# Substitutions in an antibody Fv modelled against a Vibrio DjlA N-terminal domain-containing protein

The target was a Vibrio protein annotated as containing the N-terminal domain of the co-chaperone DjlA. The sequence used may be a single domain of it.

Target sequence: MNNSHLRIATASISCFMNDGTLDLKELNYLISIALEDGEVNEEEARVLSNVFKRVKQHECGDEVWAKIQEVKEKYSIK

The site was an almost entirely helical surface, and the binder was an antibody Fv.

Starting design: VH: QVQLVQSGAEVKKPGASVKVSCKAFGYTFTRHDIHWVRQAPGQGLEWVGWIFPLIDWTNYAQKFQGRVTMTRDTSISTAYMELSRLRSDDTAVYYCARDIQPYSAFDIWGQGTMVTVSS VL: DIQMTQSPSSVSASVGDRVTIACRASESISNKLNWYQQRPGKAPQLLIYAASTLQSGVPSRFSGSGSGTDFTLTINSLQPEDFATYYCQQEKGDYLTFGGGTKLEIK

In silico complex, binder last:
């Protein structure tokens, strides 16, 4: 049973609860879960899309924001 | 066995570049960041940066921005660090290390690569 | 960058002693602090992560405590193999930093 989308959602909770923003290492970890089997499936893409929608450009670092846009483009995440 | 094996010692002149390799064994190379940490003779540890091999992401310490490039070849489970415009104070042992996701704690270290920069 | 200050820079102790090593961050890093041991001529080895979590295979005589800005590594009942240099390292910021190190020498 592949439940990586649930693991991504669960891991994302702690990312936003502490200081309300995503850092580069946390983004790195979420992506590593999504790509454990080599690709981002539809369920993972939806969860990542929801996570990324919670990130506000003015609240995260410039590098984090740029990497989020890169990931959305590479893996077709809306 | 999980291990990181680095390339051999290098002697360089000021102004040159050096590229150090770090080959991973015994674990899924793409699931962990590879960090680079250096140590000048008789000195403490200094973080250089990390690379996430899965998607070729990098993050460099501000001191090294513009002089360091970290790359990888996932087909041979190998990370690389290239440092350009070398100076005598770049003389150090350079370590690669993997972290324990989601932490940036380094549980496996390479043996180190001595880079000597002298005229 | 978050600066990490270790104290003392060196300490002399005997086998069987209890030793504490301090690490202070320039700003709060919550529990995002790691400890390493480095024996002469060797790569560092992870002892403790998340301030107090002992790495697998590390003897229970090592312990870590603290949160925020002030952290302590404690070694109970020193063994001969514990004479080494110890480093703290923070991971709160995007740019990781180490403390200056504490050299533990045999008395």
């Amino acid at each position: 049973m592949n439940n990586s989308h649930l693991r991504i959602a669960t891991a994302s909770i702690s990312c936003f609860m502490n200081d309300g923003t995503l850092d580069l290492k946390e983004l790195n970890y979420l992506i590593s879960i999504a790509l454990e089997d080599g690709e981002v499936n539809e369920e993972e893409a939806r969860v990542l899309s929801n996570v990324f929608k919670r990130v506000k450009q003015h609240e995260c670092g410039d590098e984090v924001w740029a990497k989020i846009q890169e990931v959305k483009e590479k893996y077709s995440i809306k | 066995q999980v291990q990181l094996v680095q390339s051999g010692a290098e002697v360089k002149k000021p102004g040159a570049s050096v590229k150090v390799s770090c080959k991973a064994f015994g674990y899924t190379f793409t699931r962990h960041d590879i960090h680079w940490v250096r140590q000048a003779p008789g000195q403490g540890l200094e973080w250089v940066g990390w690379i996430f091999p899965l998607i070729d992401w990098t993050n460099y310490a501000q001191k090294f921005q513009g002089r360091v490039t970290m790359t990888r070849d996932t087909s041979i489970s190998t990370a690389y660090m290239e440092l350009s415009r070398l100076r005598s104070d770049d003389t150090a042992v350079y370590y690669c290390a993997r972290d324990i996701q989601p932490y940036s704690a380094f549980d496996i270290w390479g043996q180190g690569t001595m880079v000597t920069v002298s005229s | 960058d978050i600066q990490m200050t270790q104290s003392p820079s060196s300490v002399s102790a005997s086998v069987g002693d209890r030793v504490t090593i301090a690490c202070r961050a320039s700003e709060s890093i919550s529990n995002k602090l790691n400890w390493y041991q480095q024996r002469p001529g060797k790569a560092p080895q992870l002892l403790i992560y998340a301030a107090s979590t002992l790495q697998s295979g590390v003897p229970s005589r090592f312990s870590g405590s603290g949160s925020g800005t002030d952290f302590t590594l404690t070694i109970n009942s020193l063994q001969p193999e514990d004479f080494a240099t110890y480093y703290c390292q923070q991971e709160k910021g995007d740019y990781l930093t180490f403390g200056g190190g504490t050299k533990l020498e045999i008395k």

The site drew mainly on target residues from Asn18 to Glu36 and from Glu63 to Tyr75. Binder residues carry the prefix H: (heavy chain) or L: (light chain), and target residues carry none. Numbering is sequential along each chain. All structures and binding outcomes were computed predictions, and none was measured experimentally. Each mutant was built on and compared with the incumbent, the best design up to that point.

## H:Asp33Ala/H:Phe52Leu/H:Trp57Leu

If these substitutions were made, the prediction indicated, binding would probably be compromised. In the starting design, H:Asp33 formed a salt bridge with Lys25 and a hydrogen bond to Asn28. In CDR-H2, H:Phe52 rested on Asn28 and Ser32, and H:Trp57 covered Leu27, Asn28, Lys67 and Val71. The mutant could not be placed reliably on the target and was set aside.

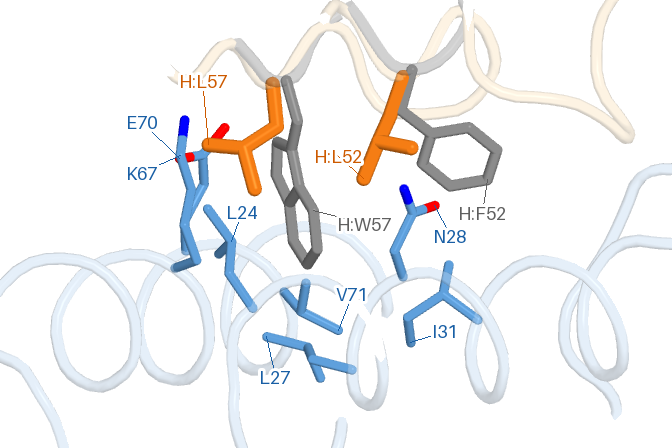
H:Trp57Leu and H:Phe52Leu are overlaid on the earlier design's pose near Leu27, Asn28 and Val71, with old side chains gray, new ones orange and target residues blue. Only one of the repeated predictions is pictured each time, with dashes for its possible hydrogen bonds; the text goes by what most predictions agree on, which may be fewer bonds.

## H:Trp57Leu

Placed alone in the incumbent, H:Trp57Leu seemed highly unfavorable to predicted binding. No dependable binding geometry emerged. The broad indole ring had spanned both helical segments of the site, which leucine was probably too small to do. Nothing in the contacts explained why the preceding triple mutant suffered less.

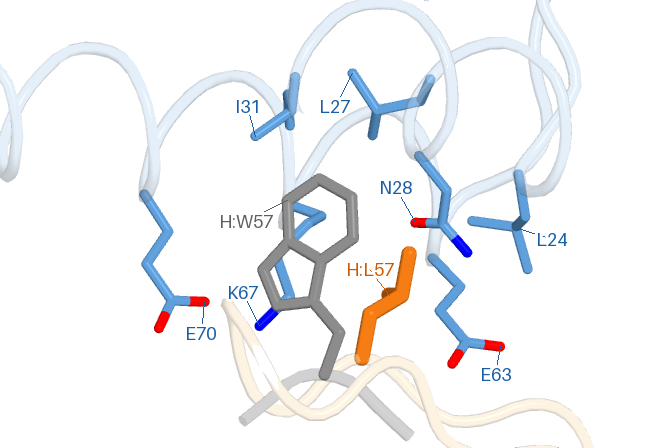
H:Trp57Leu is shown with target residues including Leu27, Asn28 and Lys67.

## H:Leu54Val

The H:Leu54Val change was roughly neutral for modelled binding and was not kept. Both side chains touched Leu35 from CDR-H2, and H:Trp57 gained a hydrogen bond to Glu70. A smaller aliphatic residue apparently sufficed for this hydrophobic contact.

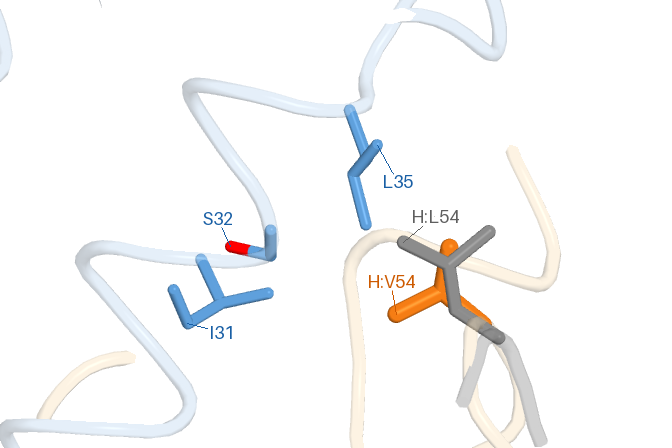
H:Leu54Val is shown beside target Ile31, Ser32 and Leu35.

## H:Phe52Leu/H:Trp57His/H:Asp99Glu

Checked in silico, this combination looked like a severe downgrade. It shrank two aromatic residues of CDR-H2 and lengthened the CDR-H3 acid that had paired with Lys25. The mutant's position on the target was uncertain, so its contacts could not show how much each substitution mattered.

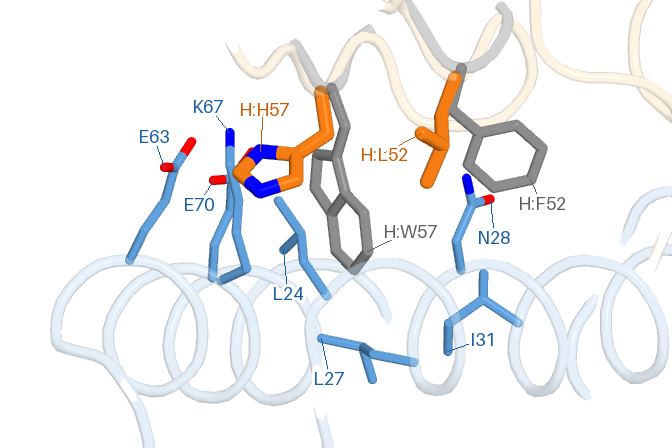
H:Trp57His and H:Phe52Leu are overlaid on the earlier design's pose near Leu27, Asn28 and Lys67.

## H:Asp99Glu

Carrying H:Asp99Glu alone, the binder was predicted to bind far worse than the incumbent. Aspartate had made a salt bridge with Lys25, whereas glutamate yielded no trustworthy complex. Since the charge was unchanged, the extra methylene may have put the carboxylate in an unsuitable place.

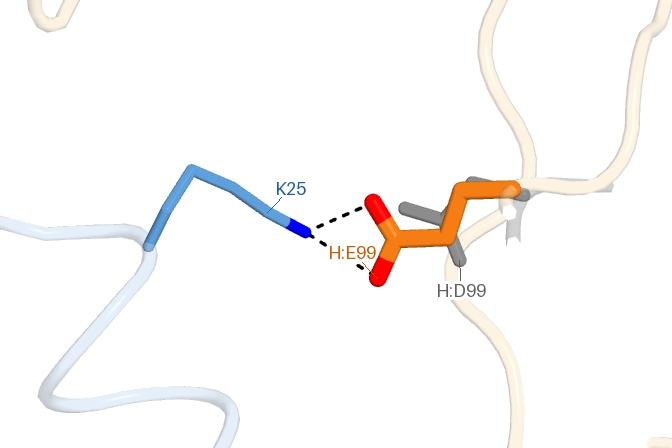
H:Asp99Glu is shown with target Lys25.

## H:Ile55Leu

For the binder carrying H:Ile55Leu, computed association with the target was favored, and this mutant became the incumbent. Isoleucine at this CDR-H2 position had only grazed target Ile31, Leu35 and Tyr75, while leucine settled against Ile31. Moving the branch point away from the backbone probably improved the hydrophobic fit.

Elsewhere, H:Trp57 left Asn28 and gained packing and a hydrogen bond with Glu70, and H:Gln101 hydrogen-bonded to Ser32. Both H:Asp33 and H:Asp99 lost their salt bridges with Lys25.

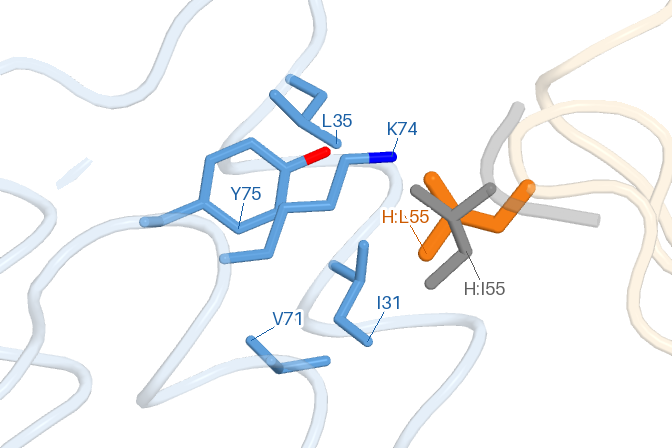
H:Ile55Leu is shown among target Ile31, Leu35, Val71, Lys74 and Tyr75.

## H:Asp33Glu

Were H:Asp33Glu introduced, binding was expected to suffer. The longer CDR-H1 side chain kept the hydrogen bond to Asn28 and reached Lys25, packing against it and forming a salt bridge. H:Asp99 and the backbone of H:Tyr103 also engaged Lys25. However, H:Phe52 lost contact with target Ile31, and H:Gln101 lost its bond to Ser32. These losses may have outweighed the added charge pairing.

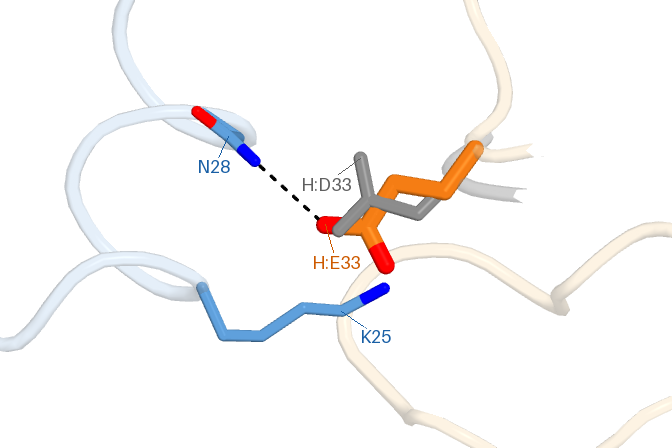
H:Asp33Glu is shown with target Lys25 and Asn28.

## L:Lys92Arg

In the incumbent, L:Lys92Arg seemed inconsequential for predicted binding, and it was not retained. The CDR-L3 lysine had scarcely reached Asp19, whereas arginine formed a salt bridge with it. Such pairs at the rim of an interface often contribute little, because water competes for both charges.

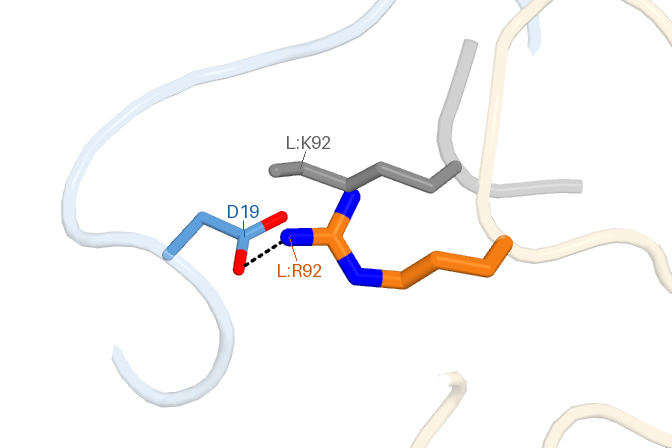
L:Lys92Arg is shown with target Asp19.

## H:Arg31Ile/H:Asp33Glu/H:Leu54Ile

This triple change helped modelled binding, and all three substitutions passed into the new incumbent. In CDR-H1, H:Arg31 had paired with Glu36 but lay near the positive Arg7. Isoleucine removed that likely repulsion and nestled against Ser32, Leu35 and Glu36. H:Glu33 added packing and a salt bridge with Lys25 while still bonding to Asn28. H:Ile54 kept Leu35 but gave up target Ile31 and Ser32.

H:Leu55 extended its contacts to Lys74 and Tyr75, and Lys25 paired with H:Asp99 again while losing L:Glu91. Because H:Asp33Glu alone had been unfavorable, the gain presumably required one or both of its companions, whose effects were not separated.

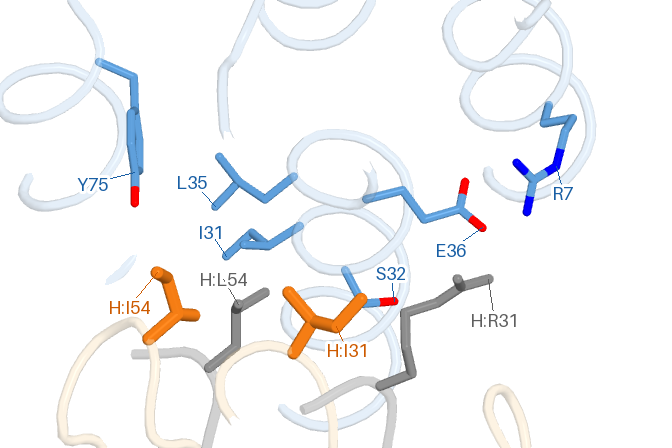
H:Arg31Ile and H:Leu54Ile are shown near target Arg7, Ser32, Leu35 and Glu36.

## H:Trp50Met/H:Leu55Glu/H:Pro102Phe

Evaluated computationally, this mutant looked like a much poorer binder. H:Met50 lost the tryptophan's contact with Leu24 and merely brushed Asn28, while H:Phe102 lay against Tyr29 as proline had. H:Glu55 gained a salt bridge with Lys74 and a hydrogen bond to Tyr75, but sat close to Glu70, against which H:Trp57 no longer packed. A carboxylate in a partly hydrophobic patch beside another acid may have been costly, although it was not tested alone.

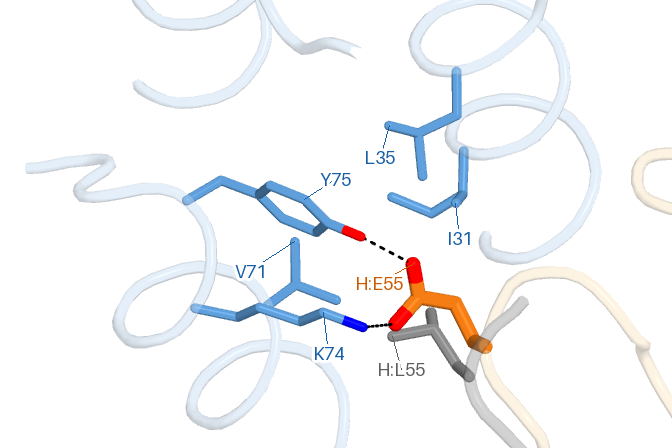
H:Leu55Glu is shown among target Ile31, Leu35, Val71, Lys74 and Tyr75.

## H:Ile31Phe/H:Phe52Leu/H:Leu55Tyr

With these substitutions, the binder was expected to bind much more weakly than the incumbent, and no reliable arrangement was found. Aromatic rings may have been too bulky where H:Ile31 had met Ser32, Leu35 and Glu36, or where H:Leu55 had met target Ile31, Lys74 and Tyr75. Removing the H:Phe52 ring from target Asn28 and Ile31 was another possible cause.

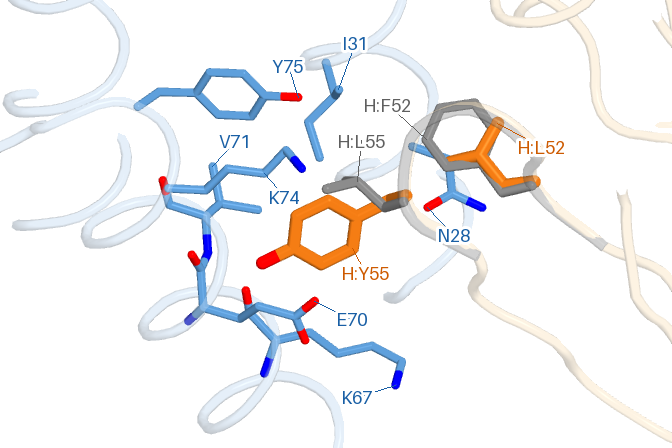
H:Leu55Tyr and H:Phe52Leu are overlaid on the earlier design's pose near target Asn28, Ile31, Lys74 and Tyr75.

## H:Ile31Arg/H:Glu33Asn/H:Ser104Ala

For this mutant, predicted association was strongly disfavored relative to the incumbent. H:Arg31 touched only Glu36. H:Asn33 kept the bond to Asn28 but lost Lys25, as did H:Asp99. H:Ala104, like the serine, hardly met Lys25. Both H:Leu55 and H:Trp57 came away from target Ile31, suggesting that hydrophobic packing and charge pairing had weakened together.

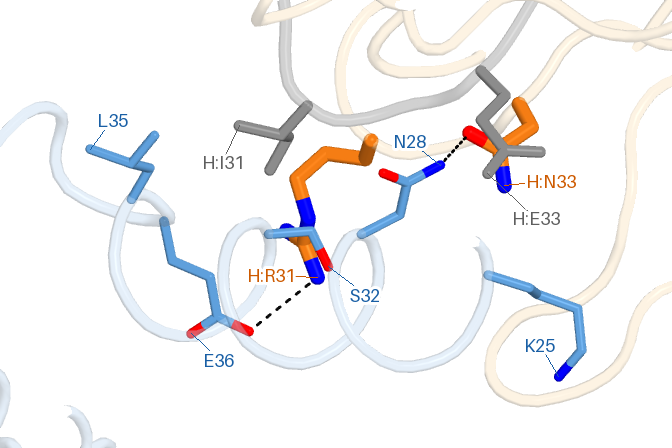
H:Ile31Arg and H:Glu33Asn are shown with target Lys25, Asn28, Ser32, Leu35 and Glu36.

## H:Ile31Leu/H:Trp50Ser/H:Asp99Gln

If these substitutions were made, computed binding would probably be little altered, so the incumbent stood. H:Leu31 reproduced the contacts of isoleucine. H:Ser50 and H:Gln99 made no lasting contact, giving up Leu24 and Lys25 respectively. Lys25 also lost H:Glu33 and H:Tyr103 but gained a backbone hydrogen bond from L:Glu91. The H:Trp50 contact and the Lys25 salt bridges thus appeared dispensable in this combination.

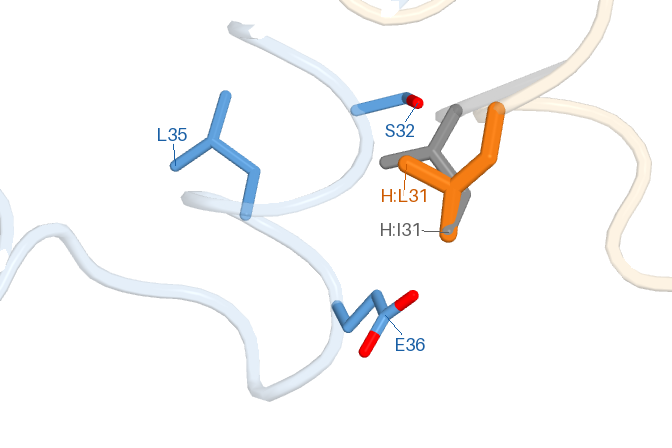
H:Ile31Leu is shown with target Ser32, Leu35 and Glu36.

## H:Gln101Asn

Introduced into the incumbent, H:Gln101Asn appeared unfavorable to modelled binding. The shorter CDR-H3 amide stayed against Tyr29 and added a hydrogen bond to Ser32. However, H:Leu55 lost Tyr75, and the H:Tyr103 backbone lost Lys25. The new bond may have come at the expense of the wider fit.

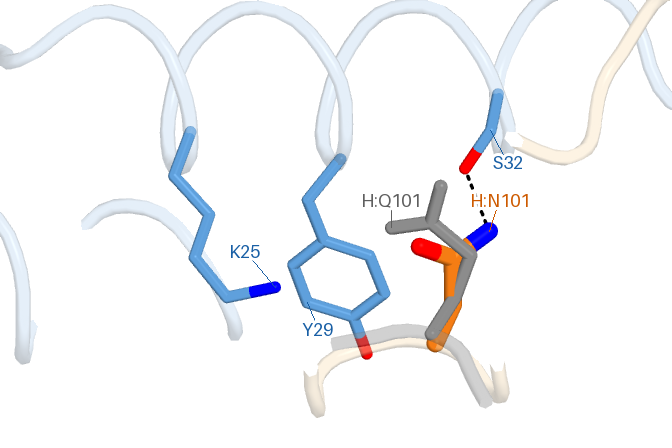
H:Gln101Asn is shown with target Lys25, Tyr29 and Ser32.

## H:Asp99Tyr

Carrying H:Asp99Tyr, the binder was predicted to bind much like the incumbent, which remained in place. Tyrosine replaced the salt bridge with packing against Lys25. That lysine lost H:Glu33 and H:Tyr103 but gained backbone-mediated hydrogen bonds with H:Gln101 and L:Glu91, which may have compensated. Tolerance of so large a residue suggested that size alone did not explain the H:Asp99Glu result, though the backgrounds differed.

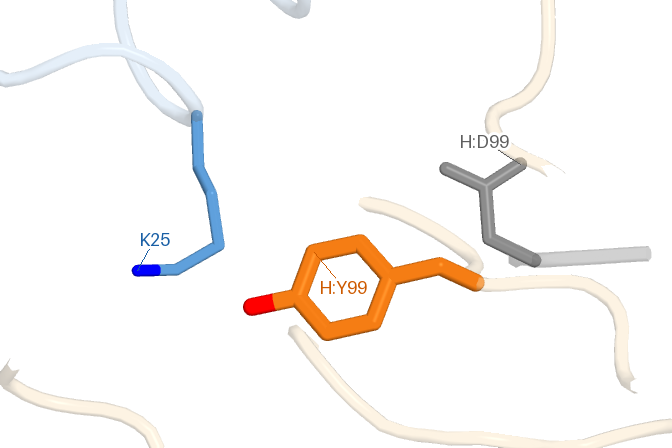
H:Asp99Tyr is shown with target Lys25.

## H:Ile31Pro/H:Asp99Leu/H:Tyr103Trp

Examined in silico, this combination looked like a downgrade. H:Pro31 kept Ser32 but lost Leu35 and Glu36. Neither H:Leu99 nor H:Trp103 held a stable target contact, and H:Glu33 also released Lys25, which instead bonded to the backbone of L:Glu91 and L:Lys92. Similar shifts around Lys25 had been tolerated, so the proline or the tryptophan was the likelier cause.

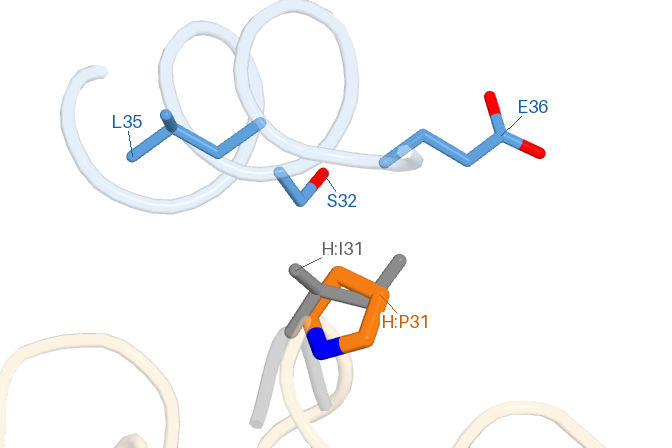
H:Ile31Pro is shown with target Ser32, Leu35 and Glu36.

## The final design and what the predictions favored

The best design overall was H:Arg31Ile/H:Asp33Glu/H:Leu54Ile/H:Ile55Leu. Its predicted binding was far better than that of the starting design, with moderate confidence in the modelled interface.

Final design: VH: QVQLVQSGAEVKKPGASVKVSCKAFGYTFTIHEIHWVRQAPGQGLEWVGWIFPILDWTNYAQKFQGRVTMTRDTSISTAYMELSRLRSDDTAVYYCARDIQPYSAFDIWGQGTMVTVSS VL: DIQMTQSPSSVSASVGDRVTIACRASESISNKLNWYQQRPGKAPQLLIYAASTLQSGVPSRFSGSGSGTDFTLTINSLQPEDFATYYCQQEKGDYLTFGGGTKLEIK

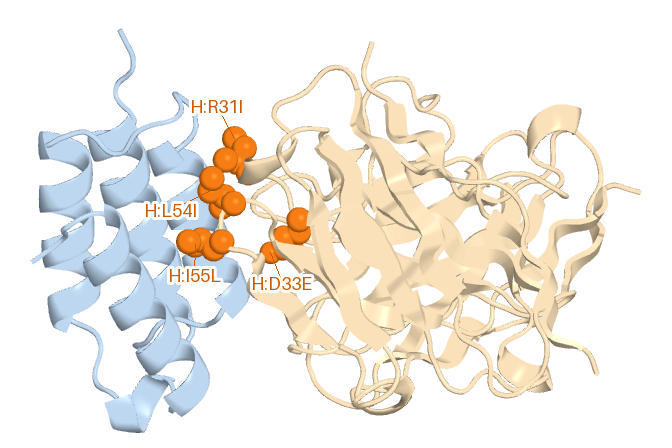
The whole final complex is shown with the target pale blue, the binder pale orange and side chains that differ from the start as orange spheres.

The predictions favored a heavy-chain interface built on well-fitted hydrophobic residues. Its clearest anchor was H:Trp57, spanning target Leu24, Leu27, Ile31, Lys67, Glu70 and Val71. H:Leu55, against target Ile31, Lys74 and Tyr75, was the only substitution that helped alone. Every mutant lacking H:Phe52 fared worse, though each carried other changes. Branched aliphatic residues suited H:31 (isoleucine or leucine) and H:54 (leucine, valine or isoleucine), both beside Leu35.

Among polar contacts, the predictions favored glutamine over asparagine at H:101, which met Tyr29 alongside H:Pro102. H:Glu33 linked Lys25 and Asn28 but was accepted only in combination. H:99 tolerated tyrosine, and glutamine within a triple mutant, so its charge appeared optional in the final background.

The predictions argued against leucine at H:57 and glutamate at H:99. Less directly, they argued against acidic or aromatic residues at H:55 and against arginine, phenylalanine or proline at H:31. An added salt bridge was not in itself a sign of stronger predicted binding.